A patch of β-strands that mixes aromatic rings with polar groups poses a chemical problem: a binder must cover the greasy parts without stranding the hydrogen-bonding groups beside them. Here that patch belongs to a cellulose binding domain-containing protein from Micromonosporaceae, and the partner is a 63-residue minibinder that meets it with two helices and the loop between them. All structures and binding outcomes below are computed predictions, with no measured affinity behind them.

The target sequence is MGYRSKLATFLTAVLAAVMMATPASAASDTEDGLCKVDITVPSQWNSGYVVNVTIQNISARPVTWRAVLPVPPPGYIVQVWGATVTQAGSFLHIHPPPYGTGGTLLPGQSYTFGYAGTGSPVYPTVTCS

The starting binder is QPMSEEEFQRAFQRLIQEMQAENPGEPPGHPTPRQLKRIERFFERYEQQRRAASAAAPPPASQ

Structure prediction before any mutation:
Amino acid sequence: MGYRSKLATFLTAVLAAVMMATPASAASDTEDGLCKVDITVPSQWNSGYVVNVTIQNISARPVTWRAVLPVPPPGYIVQVWGATVTQAGSFLHIHPPPYGTGGTLLPGQSYTFGYAGTGSPVYPTVTCS
Amino acid sequence: QPMSEEEFQRAFQRLIQEMQAENPGEPPGHPTPRQLKRIERFFERYEQQRRAASAAAPPPASQ
Repeated sequence: MGYRSKLATFLTAVLAAVMMATPASAASDTEDGLCKVDITVPSQWNSGYVVNVTIQNISARPVTWRAVLPVPPPGYIVQVWGATVTQAGSFLHIHPPPYGTGGTLLPGQSYTFGYAGTGSPVYPTVTCS
Repeated sequence: QPMSEEEFQRAFQRLIQEMQAENPGEPPGHPTPRQLKRIERFFERYEQQRRAASAAAPPPASQ
């Protein structure tokens, strides 16, 4: 249990601290494997929040993106900017705006949209194609 | 005068347009810290109006 046990314990604690140092941001690839999505919560208060969603094309070809959020329950609100929103059933469908360059992402290019809402933060499902 | 949800959505879209005009080179999804505070205050006012309206008239079948 000597020196090697202490070293292993120290290294484990350091790795855990590093992982805990990034709780304000979440990054994952889309299921299609074409984009990387980074989600941050730049503001949160007692009754509401702001979320930023950054979508990066990690593929070798131009892609477009879309996102889906659940329709908030009665008495709750979600408002989106930097994107066009349509409601279909239980979901808000978030599309690139009809203008600007954010609708088609070249390889390596990123785009960020945001939303604010009441209650606790909710997170979208993003797809690229 | 309490806002309906539709009036809130319209007023919020106008707020976002004003903020974007303040920073025409800024990407639309990156509000500044000052702009984040304006968004927070806008939502807090709406929530206060809703709470006041809900408290004024409880359903007759509920006590």

Each mutant is compared with the parent sequence, the best design up to that point. Residues belong to the binder unless assigned to the target.

What does F12R+I39L do, given that F12 in the first helix lies against target Q79 and W81, and I39 in the second also meets W81? Predicted affinity is far lower, and the mutant has no reliable bound arrangement. A charged arginine probably covers tryptophan poorly, though leucine's different branching could also contribute.

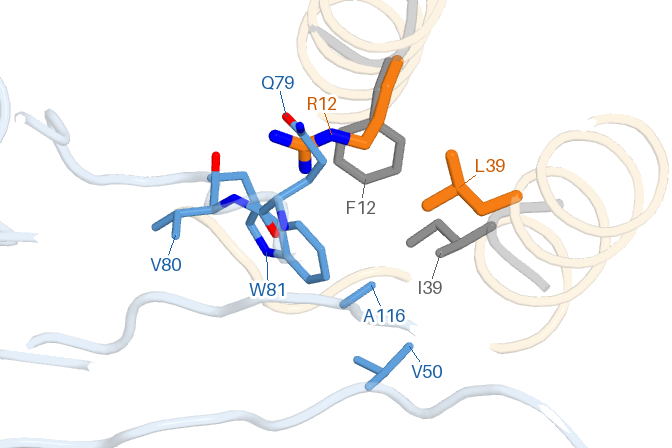
F12R+I39L is overlaid on the parent's pose near target Q79 and W81, with old side chains gray, new ones orange and target residues blue. These views use one predicted model apiece and draw its polar contacts as dashes; the discussion ignores those that don't recur across predictions.

In the loop, P28 touches target G82 and Y111 and hydrogen-bonds through its backbone to W81, while E40 in the second helix rests on target W45. How does P28A+E40W fare? It is predicted to be severely damaging, with no dependable placement on the target. Alanine may loosen the loop, or tryptophan may crowd W45; the two effects cannot be separated.

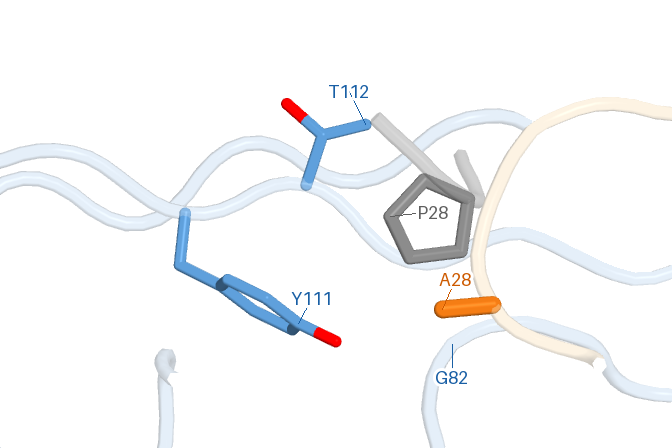
P28A is shown with target G82, Y111 and T112.

What follows from L36N, where the leucine in the second helix nestles among target P42, S43 and V50? The edit is expected to reduce affinity, and the binding mode becomes uncertain. Asparagine is close to leucine in size, so the likely difficulty is a polar amide facing the hydrocarbon of proline and valine.

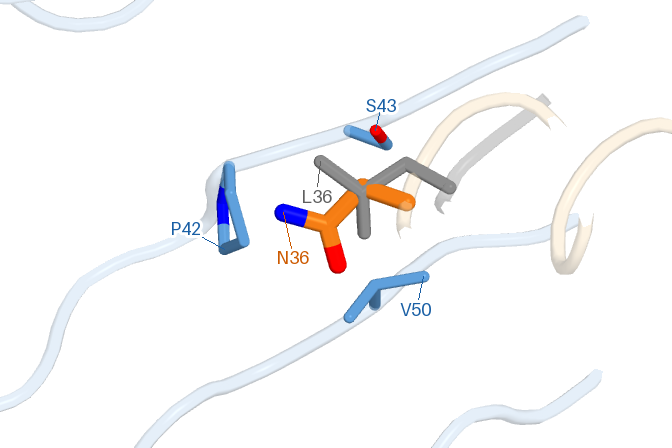
L36N is shown with target P42, S43 and V50.

F12Y adds a hydroxyl to the ring that contacts target Q79 and W81. What is the effect? Predicted affinity drops steeply, and no convincing complex emerges. The hydroxyl may lack room or a hydrogen-bond partner, which suggests that aromatic character alone is insufficient here.

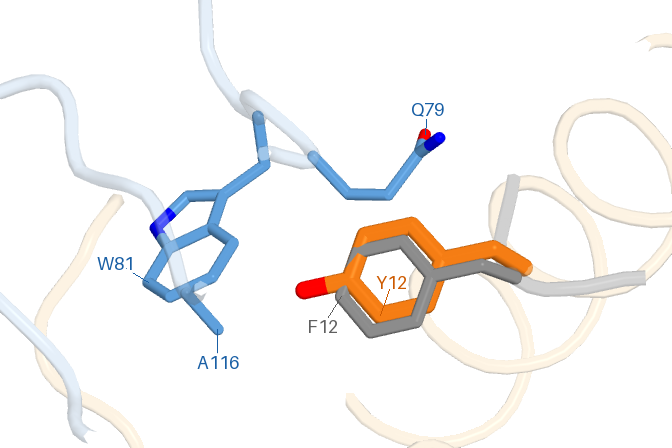
F12Y is shown with target Q79, W81 and A116.

What about I16Y+F43L, when I16 in the first helix leans on target W81 and F43 in the second spans target W45, Q79 and A116 through T118? The pair is predicted to be damaging and leaves the pose unresolved. Tyrosine could be too bulky beside W81, or leucine too small for the broad surface that phenylalanine covers.

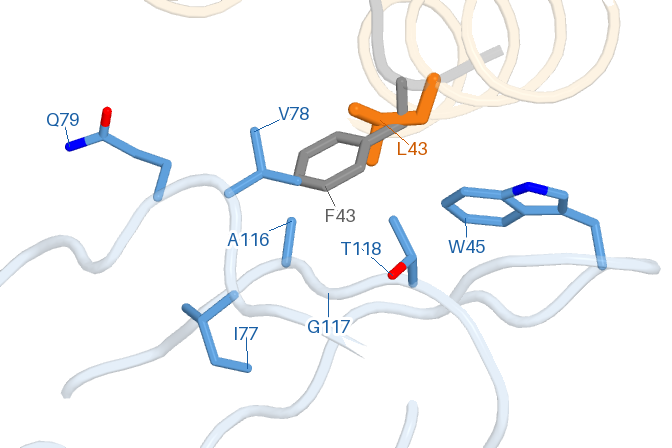
F43L is shown with target W45, Q79 and A116 through T118.

E5, in the first helix, only grazes target Y76 and I77, and R51, in the second, just brushes target S47. Where does E5Q+R51M leave the design? Predicted affinity is about the same. Neither new side chain holds a lasting contact, so these marginal interactions seem to matter little. The parent sequence stays.

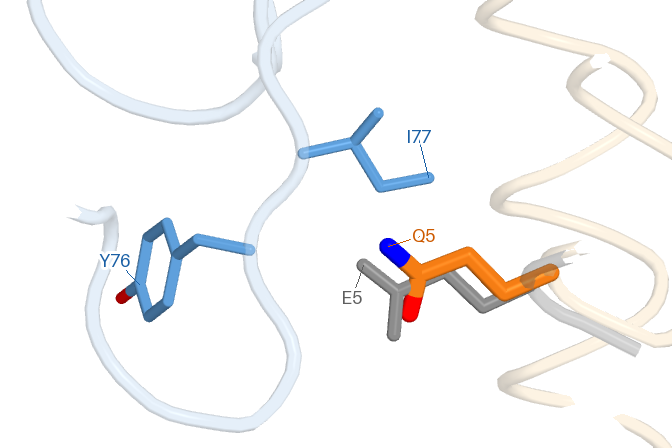
E5Q is shown with target Y76 and I77.

How does P28K compare, replacing the proline that meets target G82 and Y111 and makes a backbone hydrogen bond to W81? Predicted affinity is lower, and the binder finds no well-defined position. Like alanine earlier, lysine lacks the ring that restrains the backbone, so a floppier loop is a plausible cause.

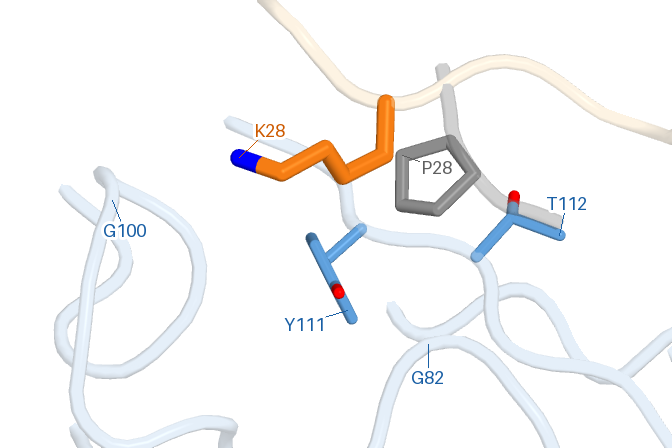
P28K is shown with target G82, Y111 and T112.

What comes of E5R+H30K, given that E5 skims target Y76 and I77 while H30 in the loop touches and hydrogen-bonds to target T112? The pair is expected to enhance affinity greatly and becomes the parent sequence. R5 now lies against Y76, and K30 stays on T112 without the hydrogen bond. Along the first helix, F8 trades target I77 and Q79 for V78, and Q9 leaves Q79 to touch Y76 and bond to the I77 backbone. Arginine suits aromatic surfaces and may reseat this helix, but neither edit can be credited alone.

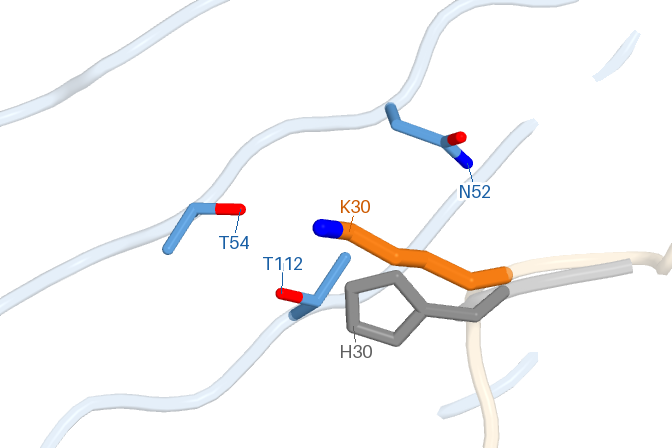
H30K is shown with target N52, T54 and T112.

With R5 on target Y76 and I16 on target W81, what happens in R5M+I16R? The mutant is expected to reduce affinity sharply, and its docking is unreliable. Methionine gives up arginine's charge and hydrogen-bond donors, while R16 brings charge to a hydrophobic contact. Either could be responsible.

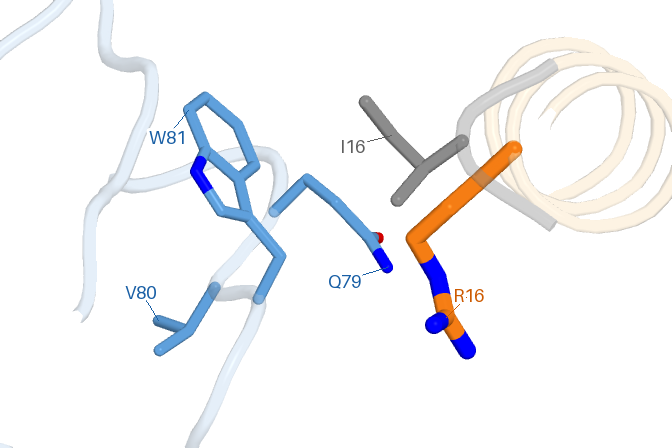
I16R is shown with target Q79, V80 and W81.

The backbone of G29 hydrogen-bonds to target N52 and W81, and K30 touches target T112. What is the result of G29S+K30H? Predicted affinity is much lower. Both new residues touch T112, but the bonds from position 29 disappear and the binder shifts. R5 and Q9 leave target Y76, while F8 moves to I77, Q9 to Q79 and F12 onto W81. The loop may need glycine's small size and backbone freedom, although the return to histidine could share the blame.

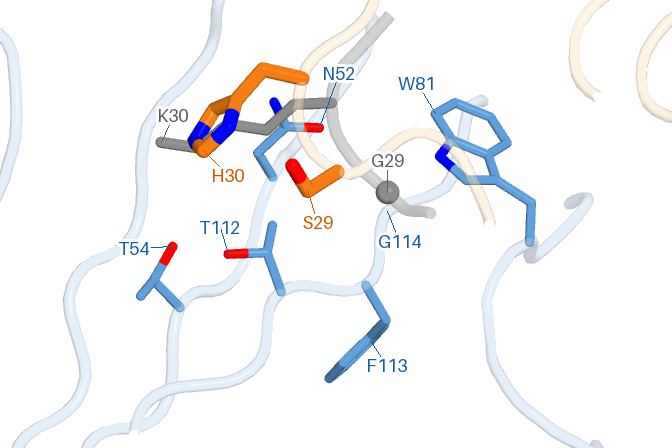
G29S+K30H is shown with target N52, W81 and T112.

How does R5H+L36R perform, altering the arginine on target Y76 and the leucine among target P42, S43 and V50? It is predicted to be highly damaging, and no trustworthy pose results. As with asparagine, a polar group at 36 probably mismatches that patch, and the shorter histidine may also fall short of Y76.

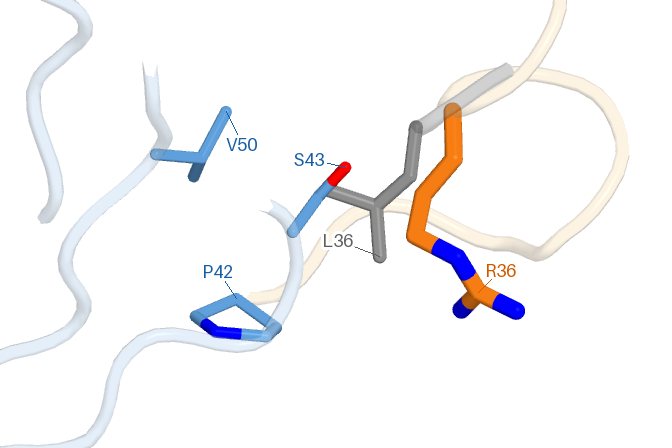
L36R is overlaid on the parent's pose beside target P42, S43 and V50.

F8 in the first helix contacts target V78, and E40 contacts target W45. What does F8T+E40H bring? Predicted affinity falls a long way. H40 still meets W45, but T8 merely grazes target Y76. Q13 also loses target Q79, F43 loses G48, and E44 loses a hydrogen bond to S47. Removing the large ring at 8 is a plausible cause, though histidine may add to the disturbance.

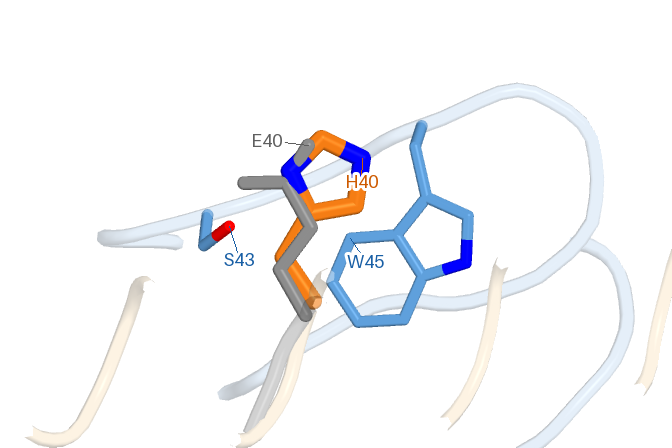
E40H is shown with target S43 and W45.

What changes when I16V takes one carbon from the side chain resting on target W81? The edit is predicted to be tolerated, with no clear gain, so it is not kept. Valine still reaches W81, apparently because it preserves the branched, nonpolar shape that the earlier tyrosine and arginine lack.

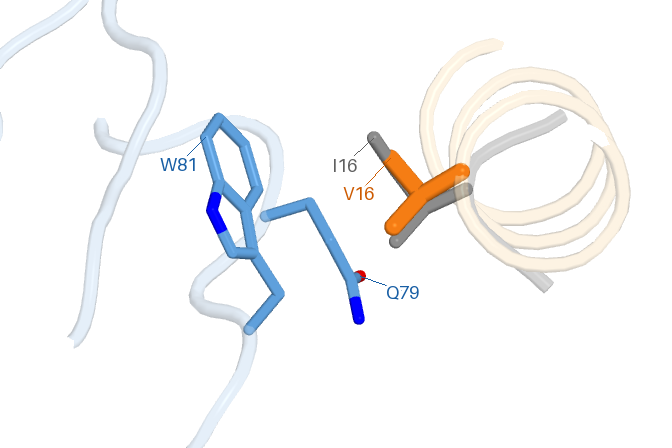
I16V is shown with target Q79 and W81.

E40 sits on target W45, and F43 now covers target W45, G48, V78 and A116 through T118. How does E40Y+F43S turn out? It is expected to reduce affinity drastically, and the complex cannot be modelled with confidence. Serine would leave most of the phenylalanine's footprint bare, though a bulky tyrosine at 40 may also interfere.

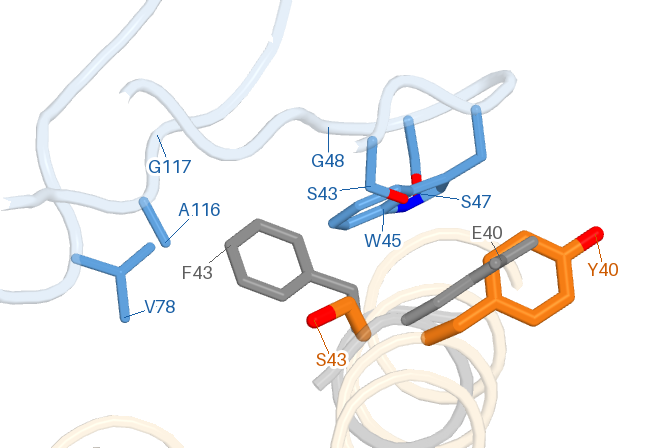
E40Y+F43S is overlaid on the parent's pose near target W45, A116 and G117.

What is the effect of P31M, at a loop proline that touches target W81? This edit is predicted to be advantageous and joins the parent sequence. M31 keeps the W81 contact, and its flexible, sulfur-containing chain may fit the ring more closely. The first helix adjusts too: R5 swaps contact with target Y76 for a hydrogen bond to its backbone, F8 moves from V78 to I77, and Q9 from Y76 to Q79.

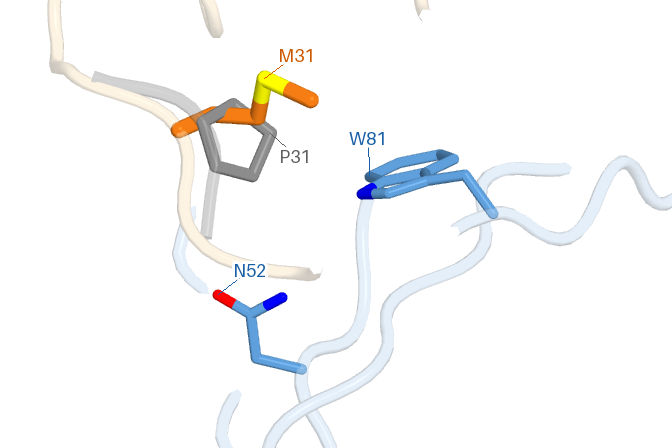
P31M is shown with target N52 and W81.

L36 lies among target P42, S43 and V50, and Y46 in the second helix rests on target I77. What does L36Y+Y46S do? Predicted affinity is essentially unchanged, and the parent sequence stands. Y36 retains P42 and V50 and hydrogen-bonds to target N52, E40 gains a bond to S43, and S46 makes no persistent contact. Unlike asparagine or arginine, tyrosine offers a broad nonpolar face at 36, and its gains may offset a loss at 46.

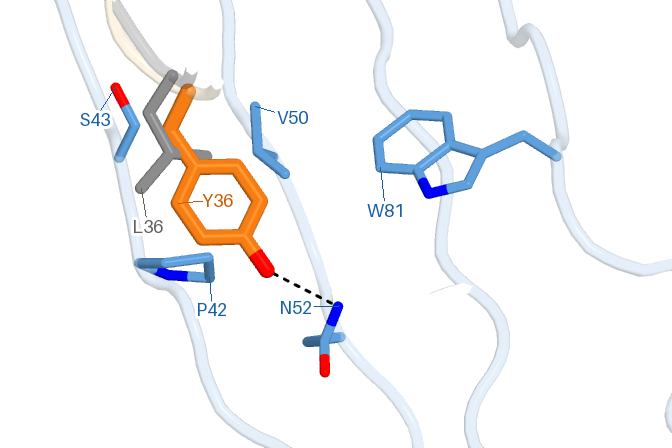
L36Y is shown with target P42, V50 and N52.

Where does Q9R+Y46R lead, with Q9 against target Q79 and Y46 against target I77? Predicted affinity is higher, and both edits enter the parent sequence. Each arginine keeps its predecessor's partner, probably through its long hydrocarbon stem, while E44 gains hydrogen bonds to target W45 and S47. These contacts do not reveal which edit matters more.

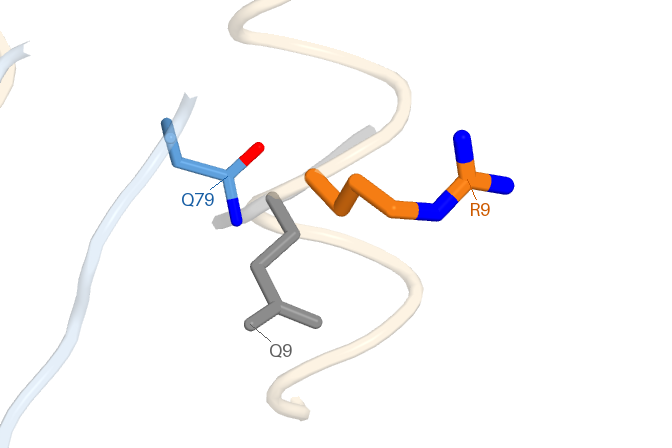
Q9R is shown with target Q79.

Q20 in the first helix lightly brushes target W81 and G82, while E44 in the second lies on target W45 and hydrogen-bonds to W45 and S47. How does Q20H+E44D fare? The pair is expected to reduce affinity. H20 has no stable contact, and D44 keeps the hydrogen bonds but no longer lies against the ring. Glutamate's extra carbon may supply useful cover, though the edit at 20 could also matter.

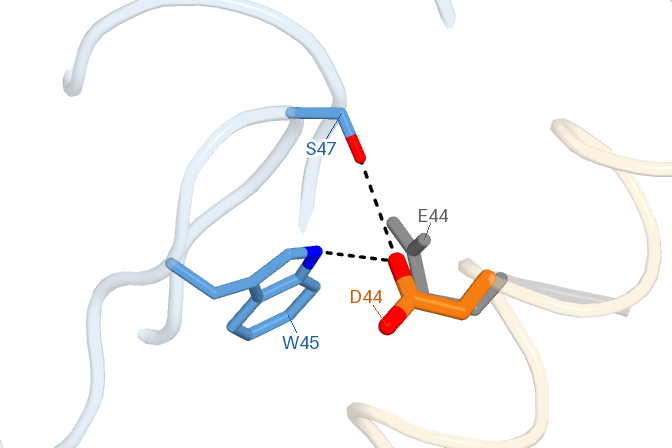
E44D is shown with target W45 and S47.

What happens when E40R reverses the charge of a residue resting on target W45? The edit is predicted to be tolerated, without enough change to be adopted. R40 still touches W45, although E44 loses its hydrogen bonds to target W45 and S47. The sign of the charge at 40 seems unimportant, and those bonds may be dispensable or compensated.

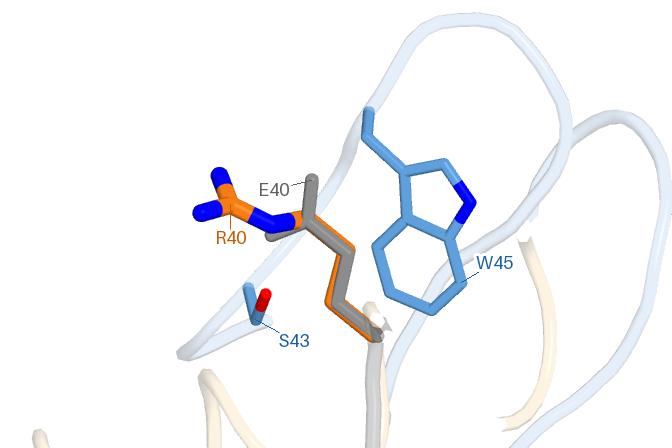
E40R is shown with target S43 and W45.

The best design overall carries E5R+Q9R+H30K+P31M+Y46R. Its modelled interface is confident, and its predicted affinity is far higher than that of the starting binder.

Its sequence is QPMSREEFRRAFQRLIQEMQAENPGEPPGKMTPRQLKRIERFFERREQQRRAASAAAPPPASQ

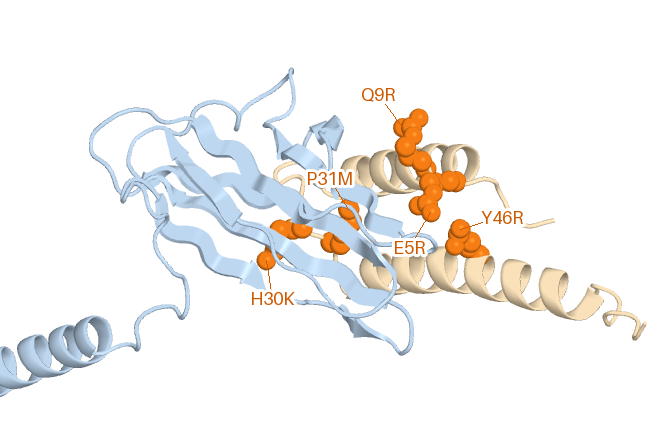
The final complex shows the target in pale blue and the binder in pale orange, with side chains that differ from the start as orange spheres.

For this target, the predictions favor nonpolar cover around its two interface tryptophans. Target W81 is met by F12, I16, M31 and I39: position 12 prefers phenylalanine to tyrosine, 16 accepts isoleucine or valine, and 31 prefers methionine to proline. Target W45 is met by F43, whose ring extends to A116 through T118, and by long side chains at 40 and 44, with glutamate or arginine serving at 40. Position 36 needs a nonpolar face for target P42 and V50, from leucine or possibly tyrosine.

In the loop, the predictions favor P28 beside target Y111 and G29 for backbone hydrogen bonds to N52, W81 and T112. Along target Y76 to Q79, they favor F8 and arginines at 5, 9 and 46. The evidence for these, for G29 and for lysine at 30 comes from paired edits. The changes to avoid are a hydroxyl on F12, an amide at 36 and loss of proline at 28 and, less certainly, charge at 12, 16 or 36 and smaller side chains at 8, 43 or 44.